Researcher: The target is a Streptomyces nucleoside deaminase: MESIDAETARAWLATAVAEARAGLAEGGVPVGAALYGADGTLLGRGRNRRVQDGDPSVHAETAAFRAAGRQRSYRGTTMVTTLSPCWYCSGLVRQFGIPRVVIGEAATFHGGHDWLAEHGVRIVLLDDPECAAMMRDFIARDTKGFYKEQSGFKK

The starting design is a 68-residue minibinder: GRKEEARKLLGEDDESMRMHFEMMEMMMEEFMEEYEKYGKEDEKVRNNFSFFLFVFRELINYIIRKKS

Here is the predicted structure of the unmutated complex.
């Protein structure tokens, strides 16, 4: 179970993409995630809700992790996310020993996945054009200062 | 401190990491506001802030290791 075939990775990414689309429709950051068990069971899914809930801890990965509920072990699990995980969510992956991360894109944001790889987490980067397009569309629409806390989008 | 050391080491040559560092600084302010507002009453809020501080320290250490 160390490698994942491309067909499965893309199928699992589709779950995270659906969450990202829902987030975008809500006016939020279009980032989605899902946590899969060692046997391939979907344990939890979620999306970034920073805007919707006003909660800085509700990233897509944290929402998916919370939705999965308490697990006895995270060995063999896979975190699937539409965007490279920031260091906060990369820390979650390391803290709980999640051994694999499937990433839709890292073109619009380069998070902590190199750090994760250095620490033995298997990284599968799919370079999915829909994930990137959603983020670029969101960034382009944030010209009214509604999301000014995210000053990293200025240029 | 170590945060300022990391920022100085990033300079202008590592735009992606600098933008990520700035995003984490913005998140710090968000977590601090949540902590100040609810931290006395809510253990989950305190634990979230403590966890964020840990991972931000890890980022700082990573930058210093890679850039020095």
């Amino acid at each position: 179970m160390e490698s994942i075939d491309a067909e499965t990775a893309r199928a699992w990414l589709a779950t995270a993409v659906a969450e990202a689309r829902a987030g975008l429709a809500e006016g939020g950051v279009p980032v989605g995630a899902a946590l899969y068990g060692a046997d391939g069971t979907l344990l939890g899914r979620g999306r970034n809700r920073r805007v919707q809930d006003g909660d800085p801890s509700v990233h897509a990965e944290t929402a998916a992790f919370r939705a999965a509920g308490r697990q006895r072990s995270y060995r063999g699990t896979t975190m699937v996310t539409t965007l490279s995980p920031c260091w906060y969510c990369s820390g979650l992956v390391r803290q709980f020993g999640i051994p694999r991360v499937v990433i839709g894109e890292a073109a619009t944001f380069h998070g902590g996945h190199d750090w994760l790889a250095e620490h033995g987490v298997r990284i599968v980067l799919l370079d999915d054009p829909e994930c990137a397009a959603m983020m670029r569309d969101f960034i382009a629409r944030d010209t009214k200062g509604f999301y000014k806390e995210q000053s990293g989008f200025k240029k | 401190g170590r945060k300022e050391e990391a920022r100085k080491l990033l300079g202008e040559d590592d735009e992606s990491m600098r933008m990520h560092f700035e995003m984490m600084e913005m998140m710090m302010e968000e977590f601090m506001e949540e902590y100040e507002k609810y931290g006395k009453e809510d253990e989950k809020v305190r634990n979230n802030f403590s966890f964020f501080l840990f991972v931000f320290r890890e980022l700082i250490n990573y930058i210093i290791r890679k850039k020095s």

Where do they meet?

Modeller: The binder's second and third helices cover a hydrophobic patch around the target's Trp87, Tyr88 and Trp115. The second also reaches the loop carrying Phe109, and salt bridges form with the target's Arg50 and Glu118. Every structure and binding outcome here is a computer prediction, not a measurement.

Researcher: Call the best design so far the incumbent. If it acquires Tyr62→Lys, which way does binding move?

Modeller: Downward, the prediction says. Tyr62, on the binder's third helix, rests against the target's Trp87 and Trp115, and with lysine no reliable pose emerges. A slim, charged chain probably covers those rings poorly.

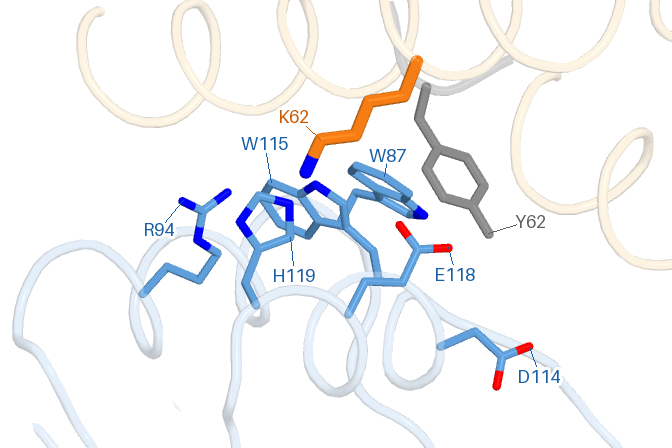
Tyr62→Lys overlaid on the earlier pose near the target's Trp87 and Trp115, with the old side chain gray, the new one orange and target residues blue. Throughout, dashed lines are the polar contacts of just the one model drawn; a bond that most other predictions lack is treated as absent in the text.

Researcher: Is the Glu30→Tyr/Lys44→Ile/Glu58→Phe variant worse at binding than the incumbent?

Modeller: Yes, it is predicted to be worse, with an uncertain placement. In the incumbent, Glu30 pairs with the target's Arg50 and touches Pro56, Glu58 lies against the target's Trp115, and Lys44 has no lasting contact. Losing the salt bridge may matter, but the three effects can't be separated.

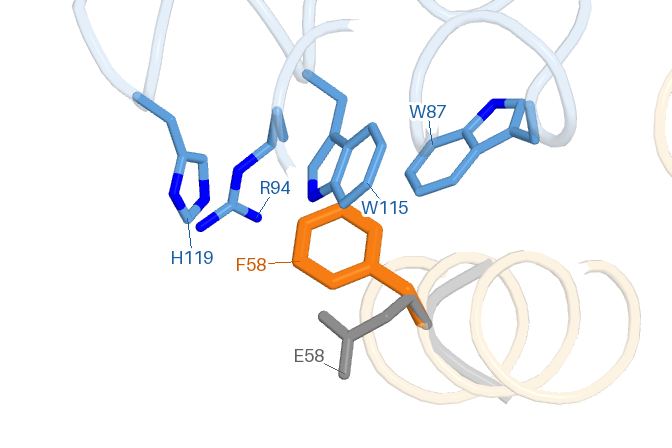
Glu58→Phe overlaid on the earlier pose, near the target's Arg94 and Trp115.

Researcher: Tell me if His20→Asn compromises binding.

Modeller: It doesn't; predicted binding strengthens greatly. His20, on the second helix, touches the target's Cys86, Trp87, Phe109 and Gly111 and hydrogen-bonds to the Trp87 backbone. Asparagine keeps that bond, adds one to the His110 backbone, and still touches Trp87 and Phe109. The binder's Ser16 and Met24 also gain contact with the target's His110 and Tyr88, respectively. The smaller amide may let the helix settle better. This variant becomes the incumbent.

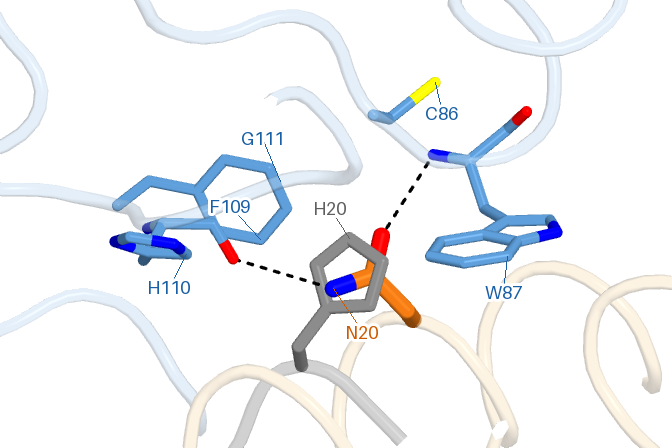
His20→Asn among the target's Trp87, Phe109 and His110.

Researcher: Hypothetically, would Phe52→Leu/Leu59→Arg make this binder worse or better?

Modeller: Much worse, by prediction, with no dependable pose. On the third helix, Phe52 meets the target's Tyr88 and Leu59 its Trp87. Removing a ring or putting charge into a hydrophobic contact could each be responsible.

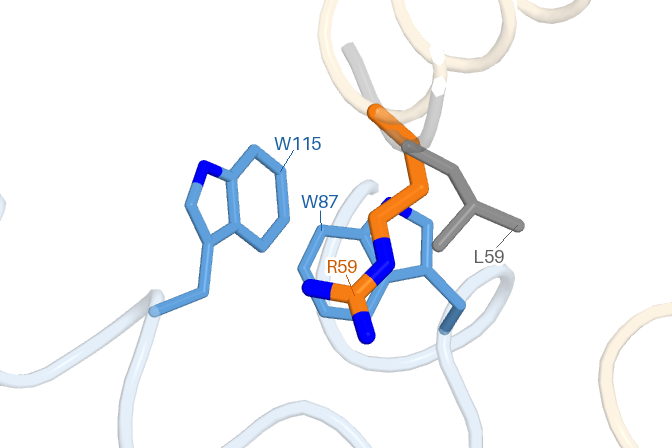
Leu59→Arg overlaid on the earlier pose, beside the target's Trp87 and Trp115.

Researcher: How does Asn20→Val stack up against the incumbent?

Modeller: Far behind in computed binding, and its position on the target is unresolved. Valine's side chain can't make asparagine's hydrogen bonds to the target's Trp87 and His110 backbone, and its short, branched shape may fit badly.

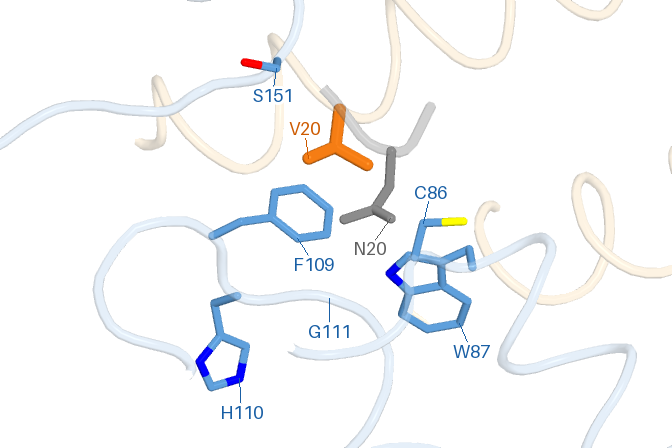
Asn20→Val near the target's Trp87, Phe109 and His110.

Researcher: Is binding gained or reduced with Asn20→Met?

Modeller: Neither; it is predicted to stay about the same. Methionine gives up the hydrogen bonds but touches the target's Cys86 and Gly111 as well as Trp87 and Phe109. Flexible packing seems able to stand in for polar bonding, so shape may be what separates these two residues from valine and histidine. Asn20 stays.

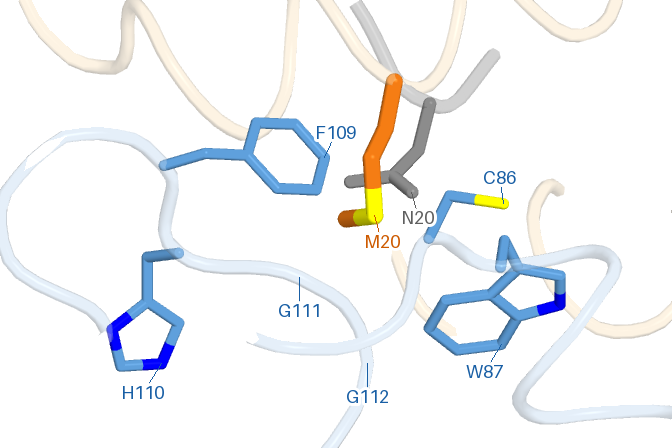
Asn20→Met among the target's Cys86, Trp87, Phe109 and Gly111.

Researcher: Suppose the incumbent acquires Ser16→Tyr/Leu59→Trp/Lys66→His. Where does binding go?

Modeller: Sharply downward, most likely, and the model can't place the variant with confidence. Ser16 hydrogen-bonds to the target's His110 backbone, Leu59 sits against Trp87, and Lys66 pairs with Glu118. The large new rings may crowd the interface, and histidine, usually neutral, is a poor replacement in a salt bridge. No single culprit is isolated.

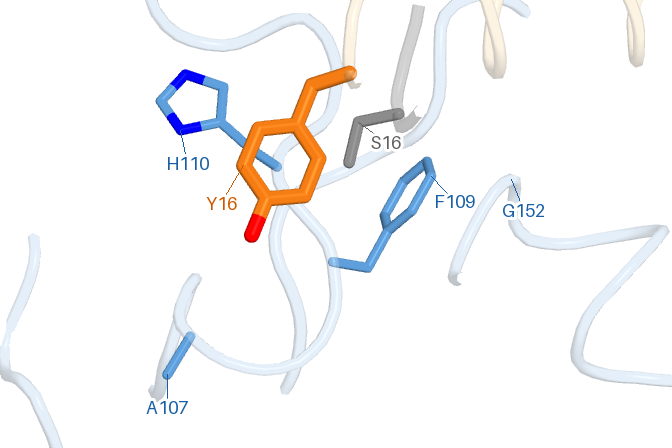
Ser16→Tyr beside the target's Phe109 and His110.

Researcher: Does Met19→Glu/Phe54→Trp bind worse than the incumbent?

Modeller: No, it is predicted to bind better. Met19, on the second helix, touches the target's Phe109, Gly152 and Phe153, whereas glutamate keeps only Gly152. On the third helix, Phe54 has no consistent contact, but tryptophan reaches the target's Gly91 and Arg94. Its broader ring plausibly adds useful packing, though neither substitution is tried alone. Both carry forward.

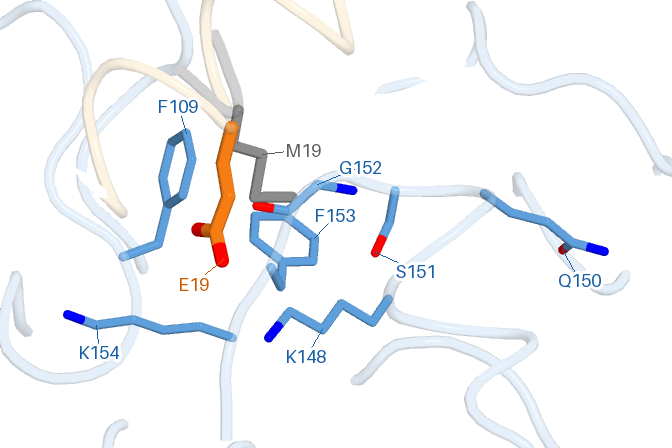
Met19→Glu near the target's Phe109, Gly152 and Phe153.

Researcher: Tell me whether Met17→Gln/Lys66→Arg compromises binding.

Modeller: Yes, modelled binding is compromised. Binder position 17 only grazes the target's Trp87 either way. Arg66 keeps the positive charge yet loses Lys66's salt bridge to the target's Glu118, and the binder's Asn20 trades contact with Phe109 for Gly111. The lost bridge is a plausible cause, but not an isolated one.

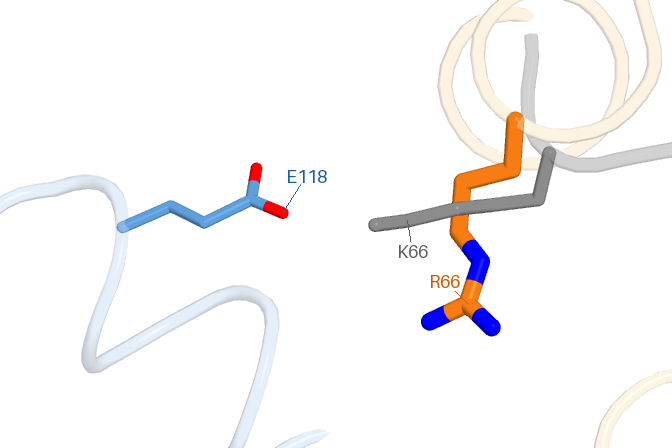
Lys66→Arg with the target's Glu118.

Researcher: Would Val55→Glu make the binder worse or better?

Modeller: Far worse, according to the prediction, which finds no convincing pose. The binder's Val55 lies against the target's Gly91. Glycine lets a neighbouring helix come close, probably leaving little room or water for a longer, charged side chain.

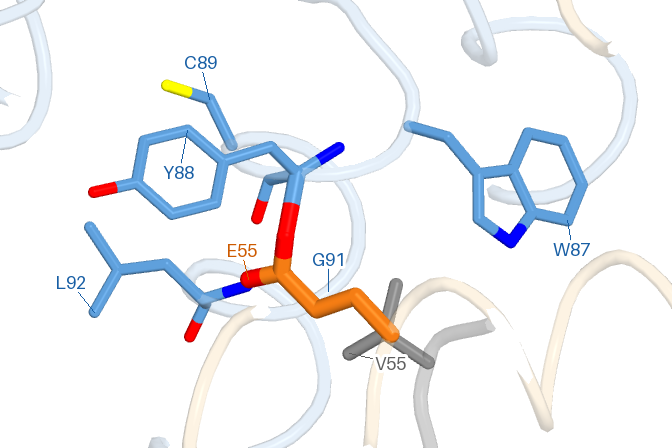
Val55→Glu near the target's Trp87, Tyr88 and Gly91.

Researcher: How does Glu30→Ile/Phe52→Leu/Tyr62→Lys compare with the incumbent?

Modeller: It falls far behind in predicted binding, without a settled pose. Glu30 touches the target's Pro56 at this stage, Phe52 its Tyr88, and Tyr62 both Trp87 and Trp115. Lysine at 62 already hurts by itself in the starting design, so this says little about the other two.

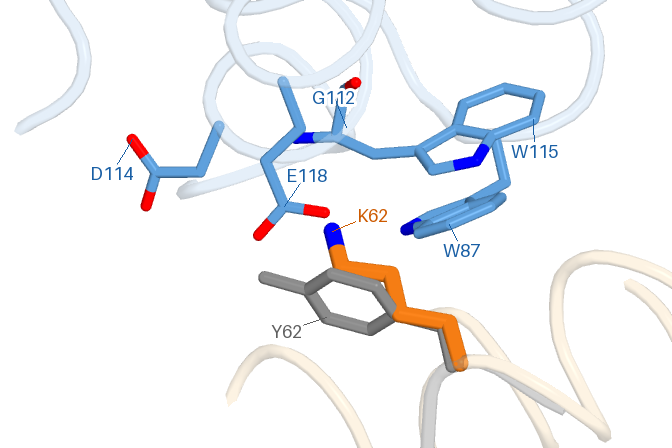
Tyr62→Lys overlaid on the earlier pose, by the target's Trp87, Trp115 and Glu118.

Researcher: Is binding gained or reduced with Phe51→Gln/Glu58→Phe?

Modeller: Heavily reduced, in the model, and the docking is uncertain. Phe51 covers the target's Tyr88, Gly91, Leu92 and Gln95, a largely nonpolar surface that glutamine should suit less well. Glu58 now pairs with the target's Arg94 besides touching Trp115, and phenylalanine can't form that salt bridge. Either loss could contribute.

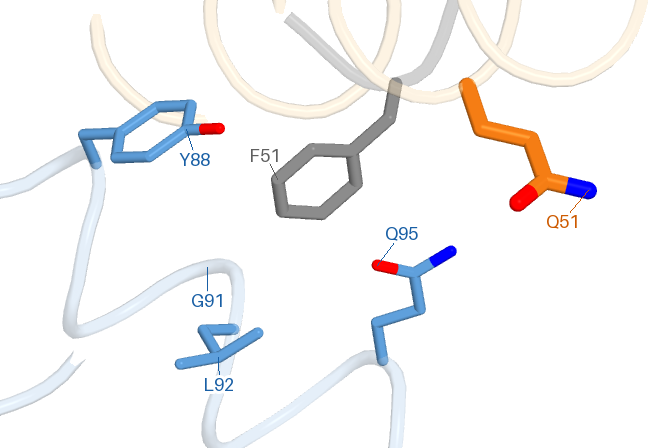
Phe51→Gln overlaid on the earlier pose, facing the target's Tyr88, Gly91, Leu92 and Gln95.

Researcher: If the incumbent takes on Val55→Ala/Tyr62→Gln, which direction does binding move?

Modeller: Steeply downward, most likely, with no trustworthy pose. Alanine offers less surface than valine to the target's Gly91, and glutamine removes the ring lying against Trp87 and Trp115. Both presumably thin the hydrophobic packing, in unknown shares.

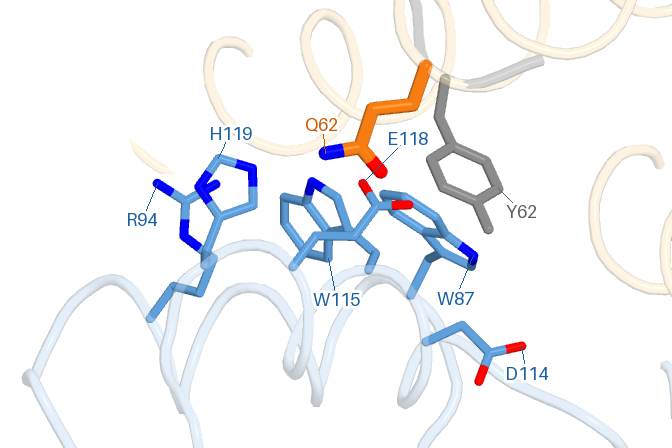
Tyr62→Gln overlaid on the earlier pose, near the target's Trp87 and Trp115.

Researcher: With Glu19 and Trp54 in place, is Asn20→Val worse than the incumbent?

Modeller: Yes, it is predicted to be much worse, although this time a pose holds. Valine still touches the target's Trp87 and Phe109, but the hydrogen bond to the His110 backbone goes, as does the binder's Val55 contact with Gly91. Unlike methionine, valine seems to add no packing in compensation.

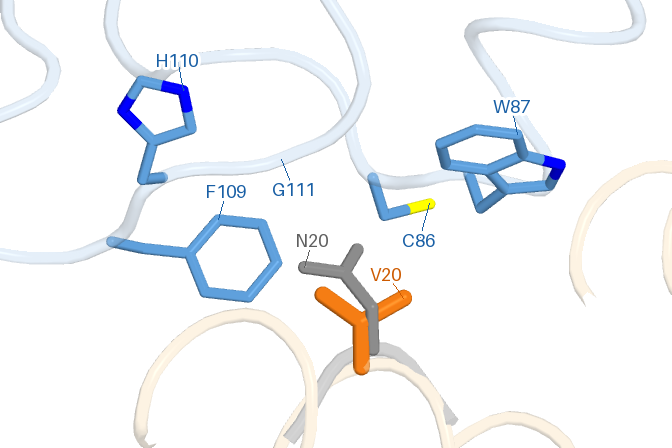
Asn20→Val beside the target's Trp87, Phe109 and His110.

Researcher: Tell me if Glu5→Lys/Ser16→His/Met23→Glu compromises binding.

Modeller: It doesn't; it strengthens predicted binding. Position 5, on the first helix, makes no stable target contact before or after. His16 keeps serine's contact and backbone hydrogen bond with the target's His110, adds a bond to the Thr108 backbone and leans on Phe109. Met23 touches the target's His59 and Cys86, whereas Glu23 hydrogen-bonds to His59 and forms a salt bridge with Arg50. Both second-helix substitutions find polar partners, so either could explain the gain. All three join the incumbent.

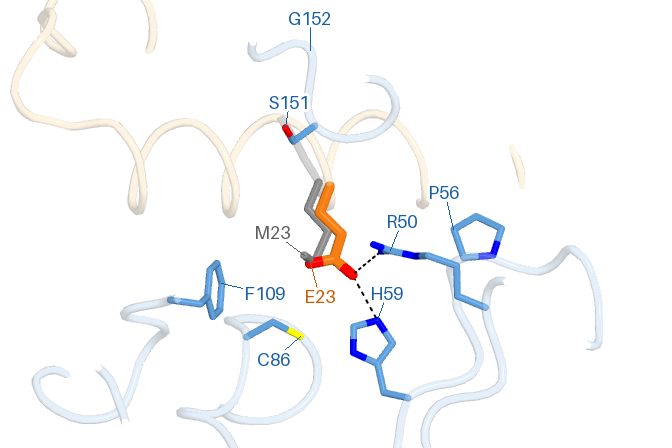
Met23→Glu near the target's Arg50, His59 and Cys86.

Researcher: Hypothetically, would Met26→Glu/Phe31→Asn/Lys66→Glu make binding worse or better?

Modeller: Much worse, the prediction suggests, with no clear placement. Met26 rests on the target's Pro56 and Gln150, and Phe31 on Tyr88; both become polar. Glu66 puts a negative charge where lysine pairs with the target's Glu118. Lost packing and repulsion are both credible causes.

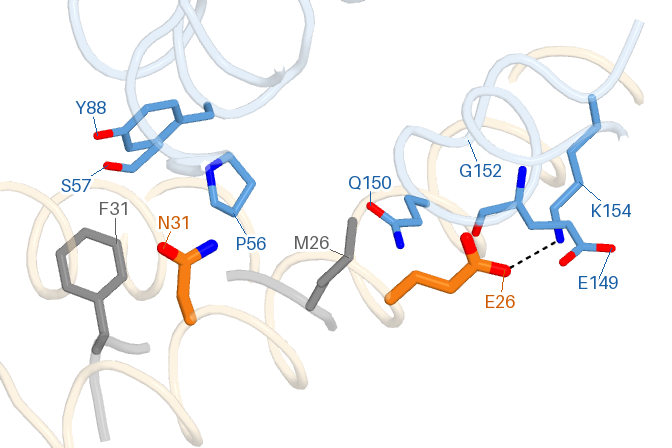
Met26→Glu/Phe31→Asn with the target's Pro56, Tyr88 and Gln150.

Researcher: How does Glu23→Lys/Met24→Arg/Phe51→Leu stack up against the incumbent?

Modeller: Far behind, as modelled, and no firm pose appears. Lys23 would face the target's positive Arg50 in place of the glutamate that binds it and His59. Arg24 brings charge to methionine's contact with Tyr88, and Leu51 offers less surface to the patch from Tyr88 to Gln95. Their separate costs are unknown.

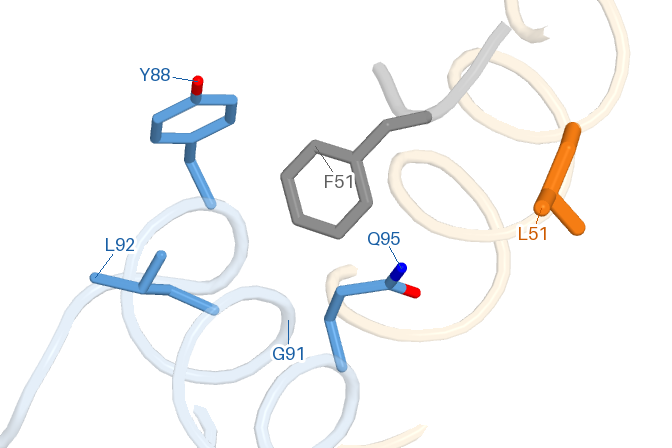
Phe51→Leu overlaid on the earlier pose, near the target's Tyr88, Gly91, Leu92 and Gln95.

Researcher: Which design comes out best overall?

Modeller: The one carrying Glu5→Lys/Ser16→His/Met19→Glu/His20→Asn/Met23→Glu/Phe54→Trp. It has a confidently modelled interface and is predicted to bind far better than the start.

Its sequence is: GRKEKARKLLGEDDEHMRENFEEMEMMMEEFMEEYEKYGKEDEKVRNNFSFFLWVFRELINYIIRKKS

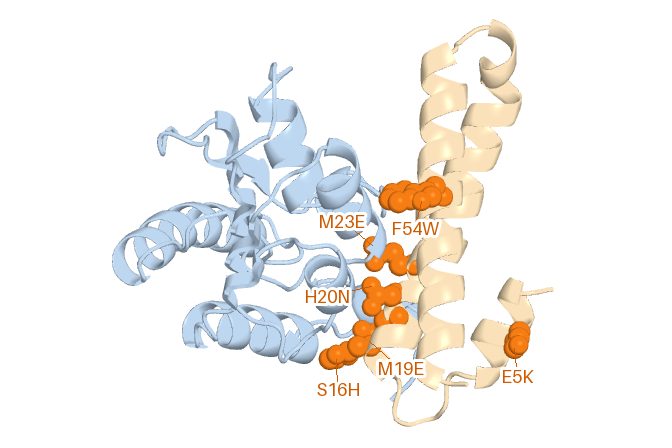
The whole final complex, with the target pale blue, the binder pale orange and side chains that differ from the start as orange spheres.

Researcher: So what does this target want from a binder?

Modeller: The predictions favor a hydrophobic centre with well-matched polar groups around it. The binder's Met24, Met27, Phe31, Phe51 and Phe52 gather around the target's Tyr88. Its Val55 and Trp54 cover Gly91, Leu59 meets Trp87, and aromatic Tyr62 spans Trp87 and Trp115.

On the second helix, they favor Asn20, or about equally methionine where it is tried, together with His16 against the target's Thr108 to His110 loop. For charge, they favor acids at binder positions 23 and 58, facing the target's Arg50 and Arg94, and Arg65 and Lys66 facing its Glu118. The binder's Glu30 ends up near the target's like-charged Asp55, so it is not a contact to copy.

The clearest things to avoid, each predicted to hurt alone, are valine at 20, glutamate at 55, lysine at 62 and a return to histidine at 20. The predictions also disfavor reversing paired charges or making the hydrophobic centre smaller or more polar, though that evidence comes mostly from combined substitutions.